Designing a minibinder against a bacterial ribonuclease P protein

The target is the protein component of ribonuclease P from Bifidobacterium adolescentis. Its site spans helix, strand and loop segments, with hydrophobic side chains lying among several lysines and arginines.

Target sequence: MERLKSHRDFVAVLKRRRRVSREDIVVHYLMHDDVVTGDTATVQGRRVGLAVSKAVGNAVTRNAVKRRFRVLARKYESLLPESCDIVLRAKPSAARADFLSLEQQMASCFEAVKRKTASRQ

Starting minibinder, 67 residues: SEEKYQRLSAVVRRALEDELGVDRAMEAVAEAFPDEDSPDGIRALRVILAVMFNETPEAGERAARNQ

Co-folded model of the target and the binder:
Amino acid sequence: MERLKSHRDFVAVLKRRRRVSREDIVVHYLMHDDVVTGDTATVQGRRVGLAVSKAVGNAVTRNAVKRRFRVLARKYESLLPESCDIVLRAKPSAARADFLSLEQQMASCFEAVKRKTASRQ
Amino acid sequence: SEEKYQRLSAVVRRALEDELGVDRAMEAVAEAFPDEDSPDGIRALRVILAVMFNETPEAGERAARNQ
């Protein structure tokens, strides 16, 4: 699974306004098949960007949340559609959530993305 | 649309000072600019992204203007 790195790629995902939300996690998603033009239209595979704002906590706290999100996203990436971009956004409460809860939420979110995108457009 | 963007920018900045800030700001952008390709909507999203990456809102607004 590769990383989203540019603000342009993050904007492309967020402007689609498709998301799944749980107690501590929001997953924004963009199917590559939905993109008509630009570099994203030709991307294959899964790309993940992390969004952990100052509302989550100080730098140590934010890095801990990012590390947990990376581990969990890699563990459950096969539950996502094969070719998509996602933005994993931490709600401020993610800093205080236990790892098992975040794990259950991540898997649930990815399954929901798969279900929502299995329908014909 | 510039007037609508200016009012939205003020609402976004206030919401981003709140615990619910990012979610509220995203909802406000979607309500104000239903068209996902709206240039002003995209400018607003870049401000929100600057907050998410721990940048100042002015930096996000400048980047959006210079796109």

The site's nonpolar residues include F10, V11, L14 and A51, and its basic ones include K15, R16, R17, R19 and R89. The binder meets them with its second and third helices and adjoining loops. Every structure and binding effect described here is computed, not measured. Each variant is made from the parent sequence, meaning the best design so far, and compared with it.

What happens when the binder takes V22→Y in helix 2 and R46→L in helix 3? The variant is inferior by the score and is set aside. In the parent sequence, V22 rests against target R89, while R46 only grazes target V11. The variant has no reliable modelled position on the target, so contacts cannot show which mutation is responsible.

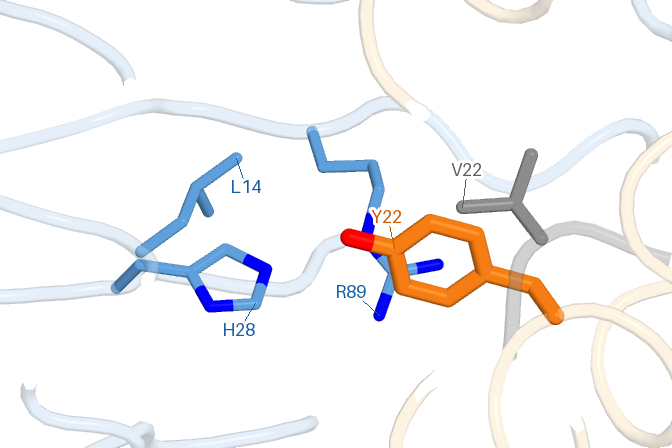
V22→Y, with the old side chain in gray, the new one in orange, and target L14, H28 and R89 in blue. Here and below, any dashes link polar atoms that lie close in one sampled model; only those that persist from model to model count as bonds in the text.

How does L49→T, in helix 3, fare? By the score it is far inferior. The leucine lies against target F10, V11 and L14, and with threonine no dependable complex is predicted. A short, polar, β-branched side chain probably covers this hydrophobic patch poorly.

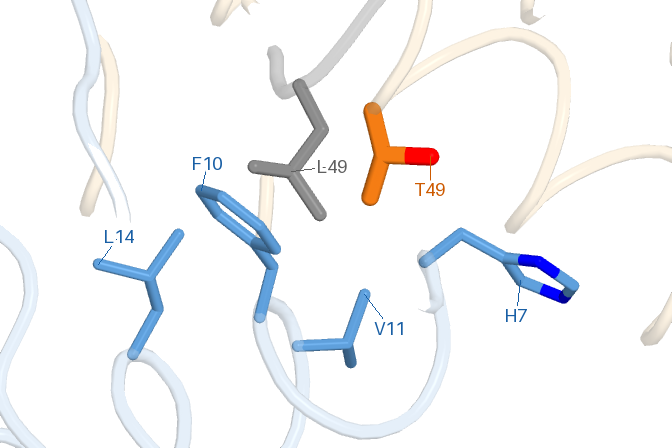
L49→T beside target H7, F10, V11 and L14.

What does F53→L do at the end of helix 3? It gives a superior score, and the variant becomes the parent sequence. Phenylalanine contacts target H7 and F10, whereas leucine contacts F10 and A51. Neighboring binder M52 also gains packing against target L14 and a backbone hydrogen bond with target V52. The smaller side chain may let this end of the helix settle closer.

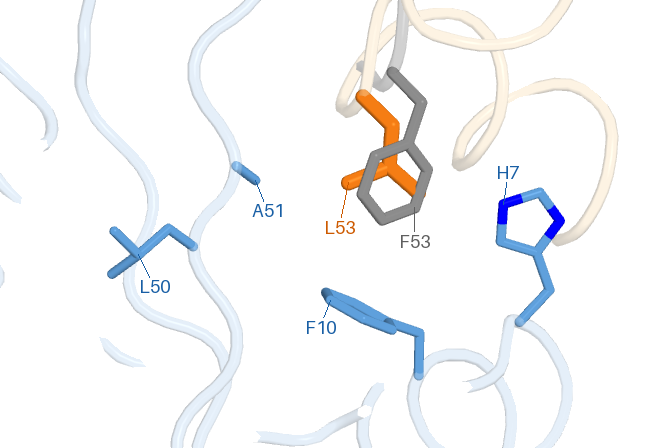
F53→L with target H7, F10, L50 and A51.

What follows from V51→S, also in helix 3? The result is far inferior by the score. Valine only brushes target S53, yet the serine variant cannot be placed with confidence. So light a contact does not explain the loss, although valine may help support the binder's own fold.

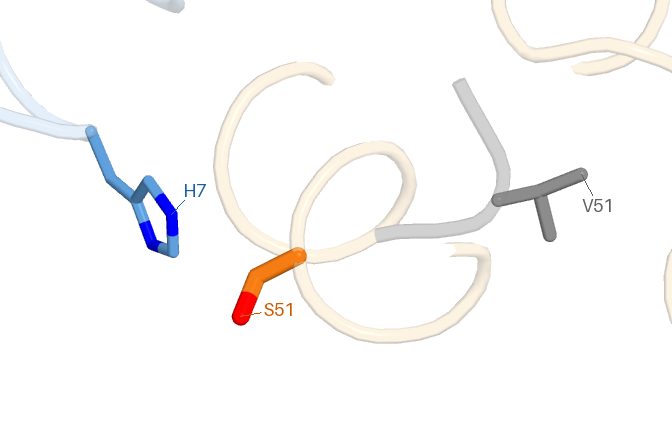
V51→S laid onto the parent's pose, with target H7.

How do the loop mutations E19→P and N54→G perform together? They are far superior by the score, and both are carried forward. E19 has no lasting target contact, while proline lightly touches target A55 and P92, and adjacent binder L20 now packs against P92. N54 leans on target K54, while glycine skims target V52, S53 and K54. Proline may steady one loop and glycine may ease a turn in the other, but their contributions cannot be separated.

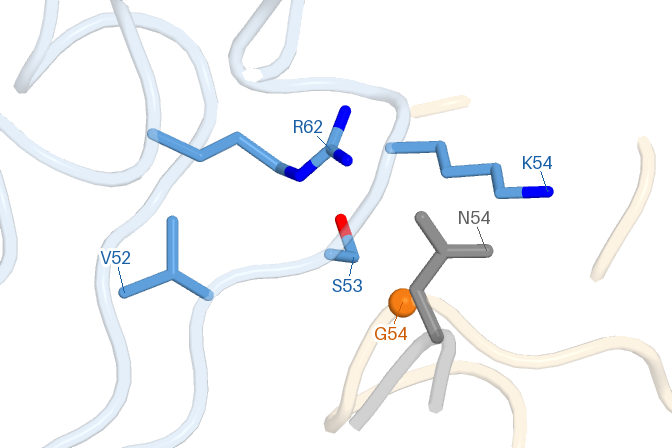
N54→G with target V52, S53, K54 and R62.

What is the effect of D37→W, in the loop between helices 2 and 3? The score rates it far inferior. Aspartate forms a salt bridge with target K15, and the tryptophan variant yields no trustworthy pose. Losing the charge pair, adding a bulky ring, or both could account for this.

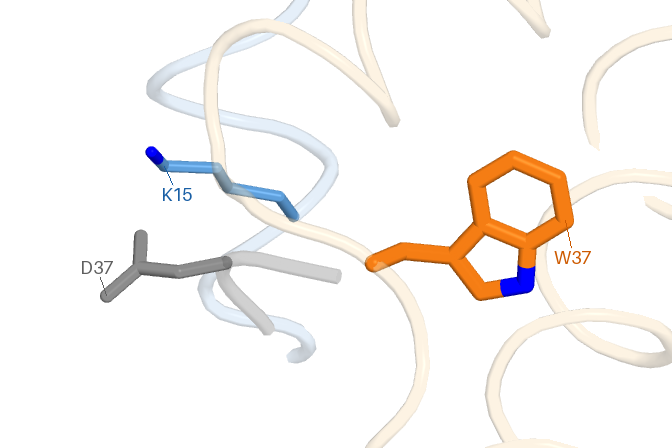
D37→W overlaid on the parent's pose, with target K15.

What if the same loop takes F33→D and E36→W? This pair is far inferior by the score. F33 makes a backbone hydrogen bond to target R17, while E36 lies against target K15 and R16 and forms a salt bridge with the latter. The variant's placement is uncertain. Tryptophan cannot keep the salt bridge and aspartate may reshape the loop, so either could be at fault.

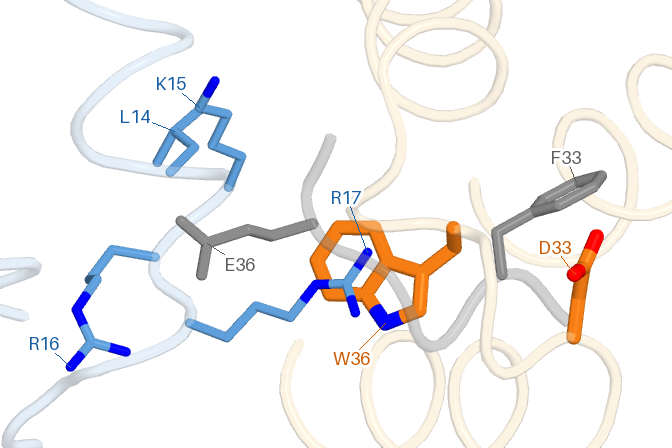
F33→D and E36→W laid onto the parent's pose, with target L14, K15, R16 and R17.

How does E55→D, in the loop after helix 3, compare? It is about level by the score, so the parent sequence stays. The faint contact of E55 with target H7 disappears, and binder E36 stops packing against target R16. Neither seems to matter much here, and the mutation preserves the negative charge.

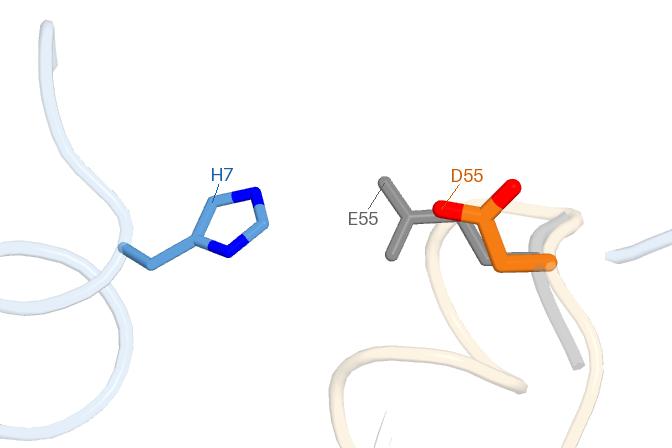
E55→D with target H7.

What comes of L49→D? The variant proves far inferior by the score. In the parent sequence, L49 now sits against target H7, F10 and L14, and with aspartate no convincing complex emerges. Burying a charge on a largely nonpolar surface is usually costly, which fits the earlier result with polar threonine.

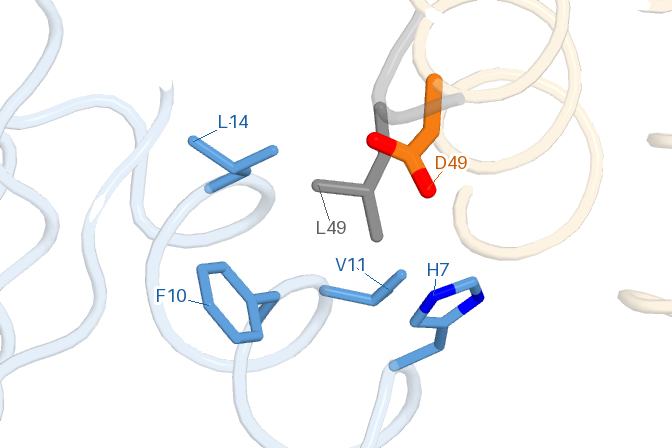
L49→D superimposed on the parent's pose, with target H7, F10, V11 and L14.

Where does A44→L with L49→A, both in helix 3, rank? It is inferior by the score. Position 44 makes no steady target contact with either side chain, and A49 only just reaches target F10, V11 and L14. Binder L45 gains contacts with target V11 and L14, and binder E55 a hydrogen bond to target H7, but binder I42 and L53 lose their packing against target K15 and A51, respectively. Alanine probably underfills the space leucine occupies, though an effect of A44→L cannot be excluded.

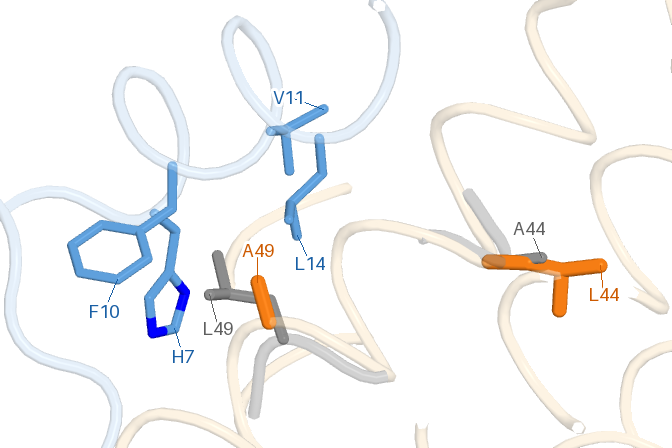
L49→A and A44→L, with target H7, F10, V11 and L14.

What happens with A30→L in helix 2 and M52→L in helix 3? By the score, the combination is far inferior. Position 30 still touches target R17. Leucine at 52 keeps the backbone hydrogen bonds to target V52 and S53 and the contact with R89, but lacks methionine's packing against L14 and A51. Binder P34 also loses its backbone hydrogen bond to target R17, and binder E36 and I42 lose packing against target R16 and K15. Extra bulk at 30 may displace the nearby loop, but this variant alone cannot assign the blame.

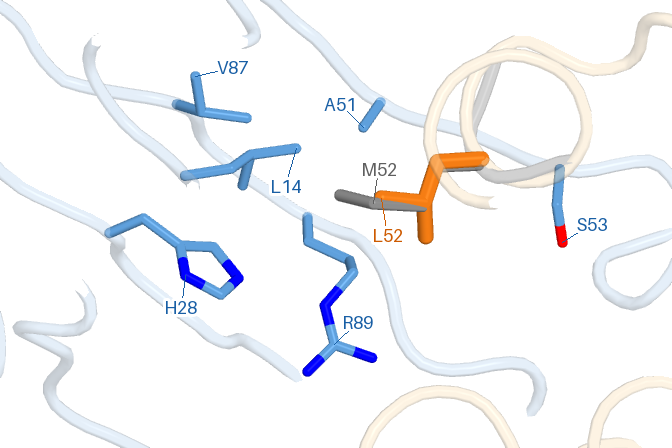
M52→L among target L14, H28, A51, S53, V87 and R89.

How does R46→Y fare in helix 3? It is superior by the score and joins the parent sequence. Arginine at this stage packs against target V11, while tyrosine covers both V11 and H7. Binder L45 gains contact with target V11, and binder E55 hydrogen-bonds to target H7. The ring plausibly offers a broader packing surface, and shedding a positive charge may suit this basic site.

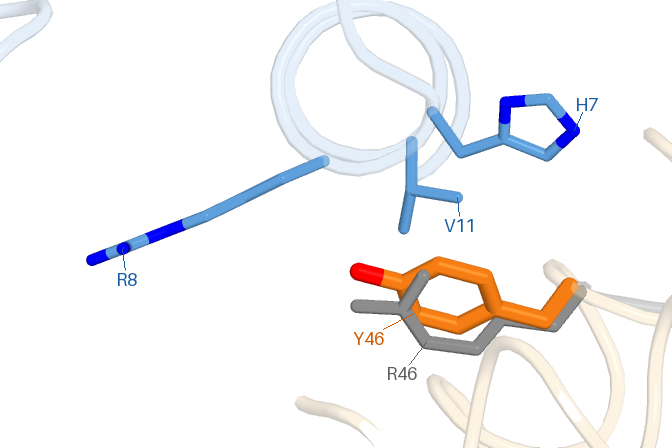
R46→Y beside target H7, R8 and V11.

What does Y46→E do at that position? It leaves the design inferior by the score, so tyrosine stays. Glutamate still meets target V11 but not H7, and binder L45 loses its own contact with V11. This suggests that tyrosine's advantage lies in its packing, which a negative charge does not replace.

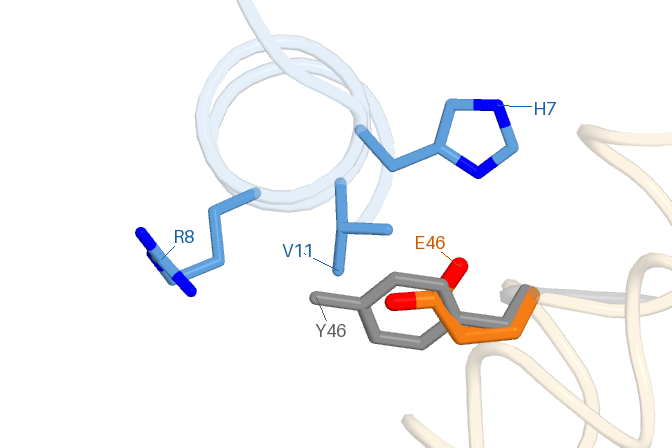
Y46→E beside target H7, R8 and V11.

What results from L20→Y, in the loop before helix 2, together with A44→L? The score is essentially unchanged, and neither mutation is kept. Tyrosine preserves the contact with target P92 and adds a hydrogen bond to the backbone of target S93, while position 44 again has no steady partner on the target. An added hydrogen bond need not improve predicted binding.

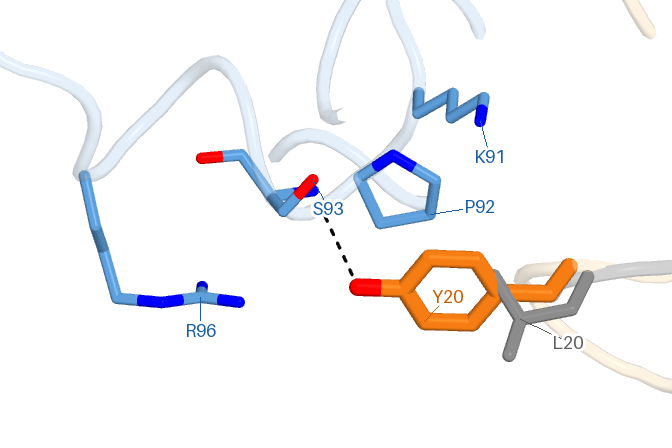
L20→Y with target K91, P92, S93 and R96.

How does the design respond to G54→E, just past helix 3? It becomes far inferior by the score. Glycine lightly touches target V52, S53 and K54, and with glutamate no reliable pose is found. Since glycine also replaced asparagine in a superior variant, this spot may need very little bulk or a backbone shape that glycine adopts readily.

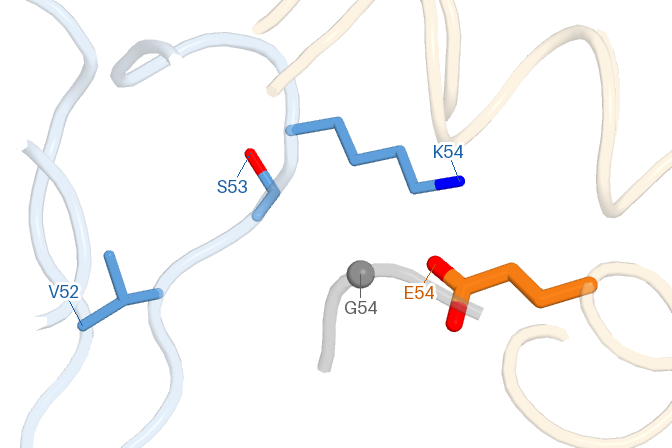
G54→E laid onto the parent's pose, with target V52, S53 and K54.

What does M52→L do on its own? It roughly ties by the score, and methionine is retained. Leucine again gives up packing against target L14 and A51 while keeping the R89 contact and the backbone hydrogen bonds to V52 and S53. The earlier large loss therefore probably comes from A30→L or from the pairing, although the parent sequence has since acquired Y46.

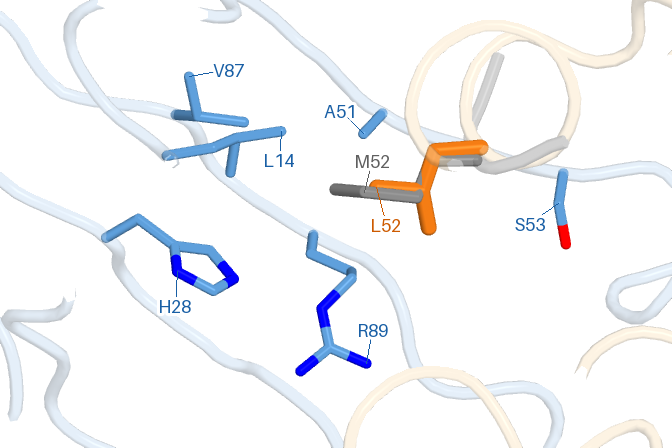
M52→L with target L14, H28, A51, S53, V87 and R89.

The best design overall carries E19→P, R46→Y, F53→L and N54→G. It is far superior to the start by the score, and its interface is predicted with confidence.

Final sequence: SEEKYQRLSAVVRRALEDPLGVDRAMEAVAEAFPDEDSPDGIRALYVILAVMLGETPEAGERAARNQ

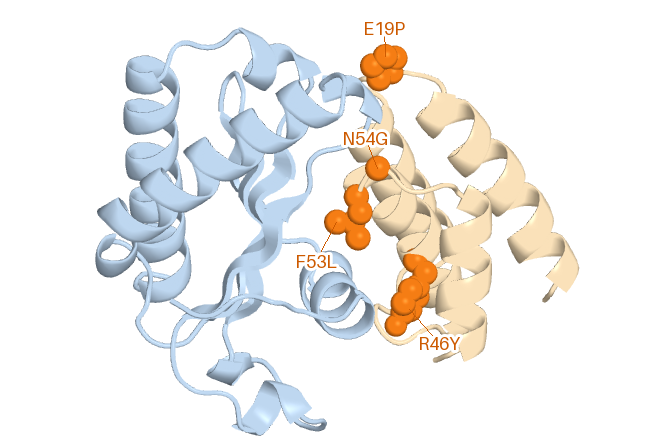
The whole final complex, with the target in pale blue, the binder in pale orange, and side chains that differ from the start as orange spheres.

Against this target, the predictions favor a hydrophobic face on binder helix 3. Leucine at 49 covers target H7, F10 and L14, leucine at 53 reaches target A51, and tyrosine at 46 spans target H7 and V11. Position 52 accepts methionine or leucine, with its backbone bonded to target V52 and S53. Around this core, the favored design pairs acids with the target's bases: binder D23 with R19 and R89, binder E27 with R19, binder E36 with R16, and binder D37 with K15. Of these, only D37 is tested alone.

The predictions also favor proline at 19 together with glycine at 54, valine at 51, and probably a small residue at 30. They argue against polar or undersized side chains at 49, serine at 51, glutamate at 46 or 54, and trading the acids of the loop between helices 2 and 3 for bulky aromatics.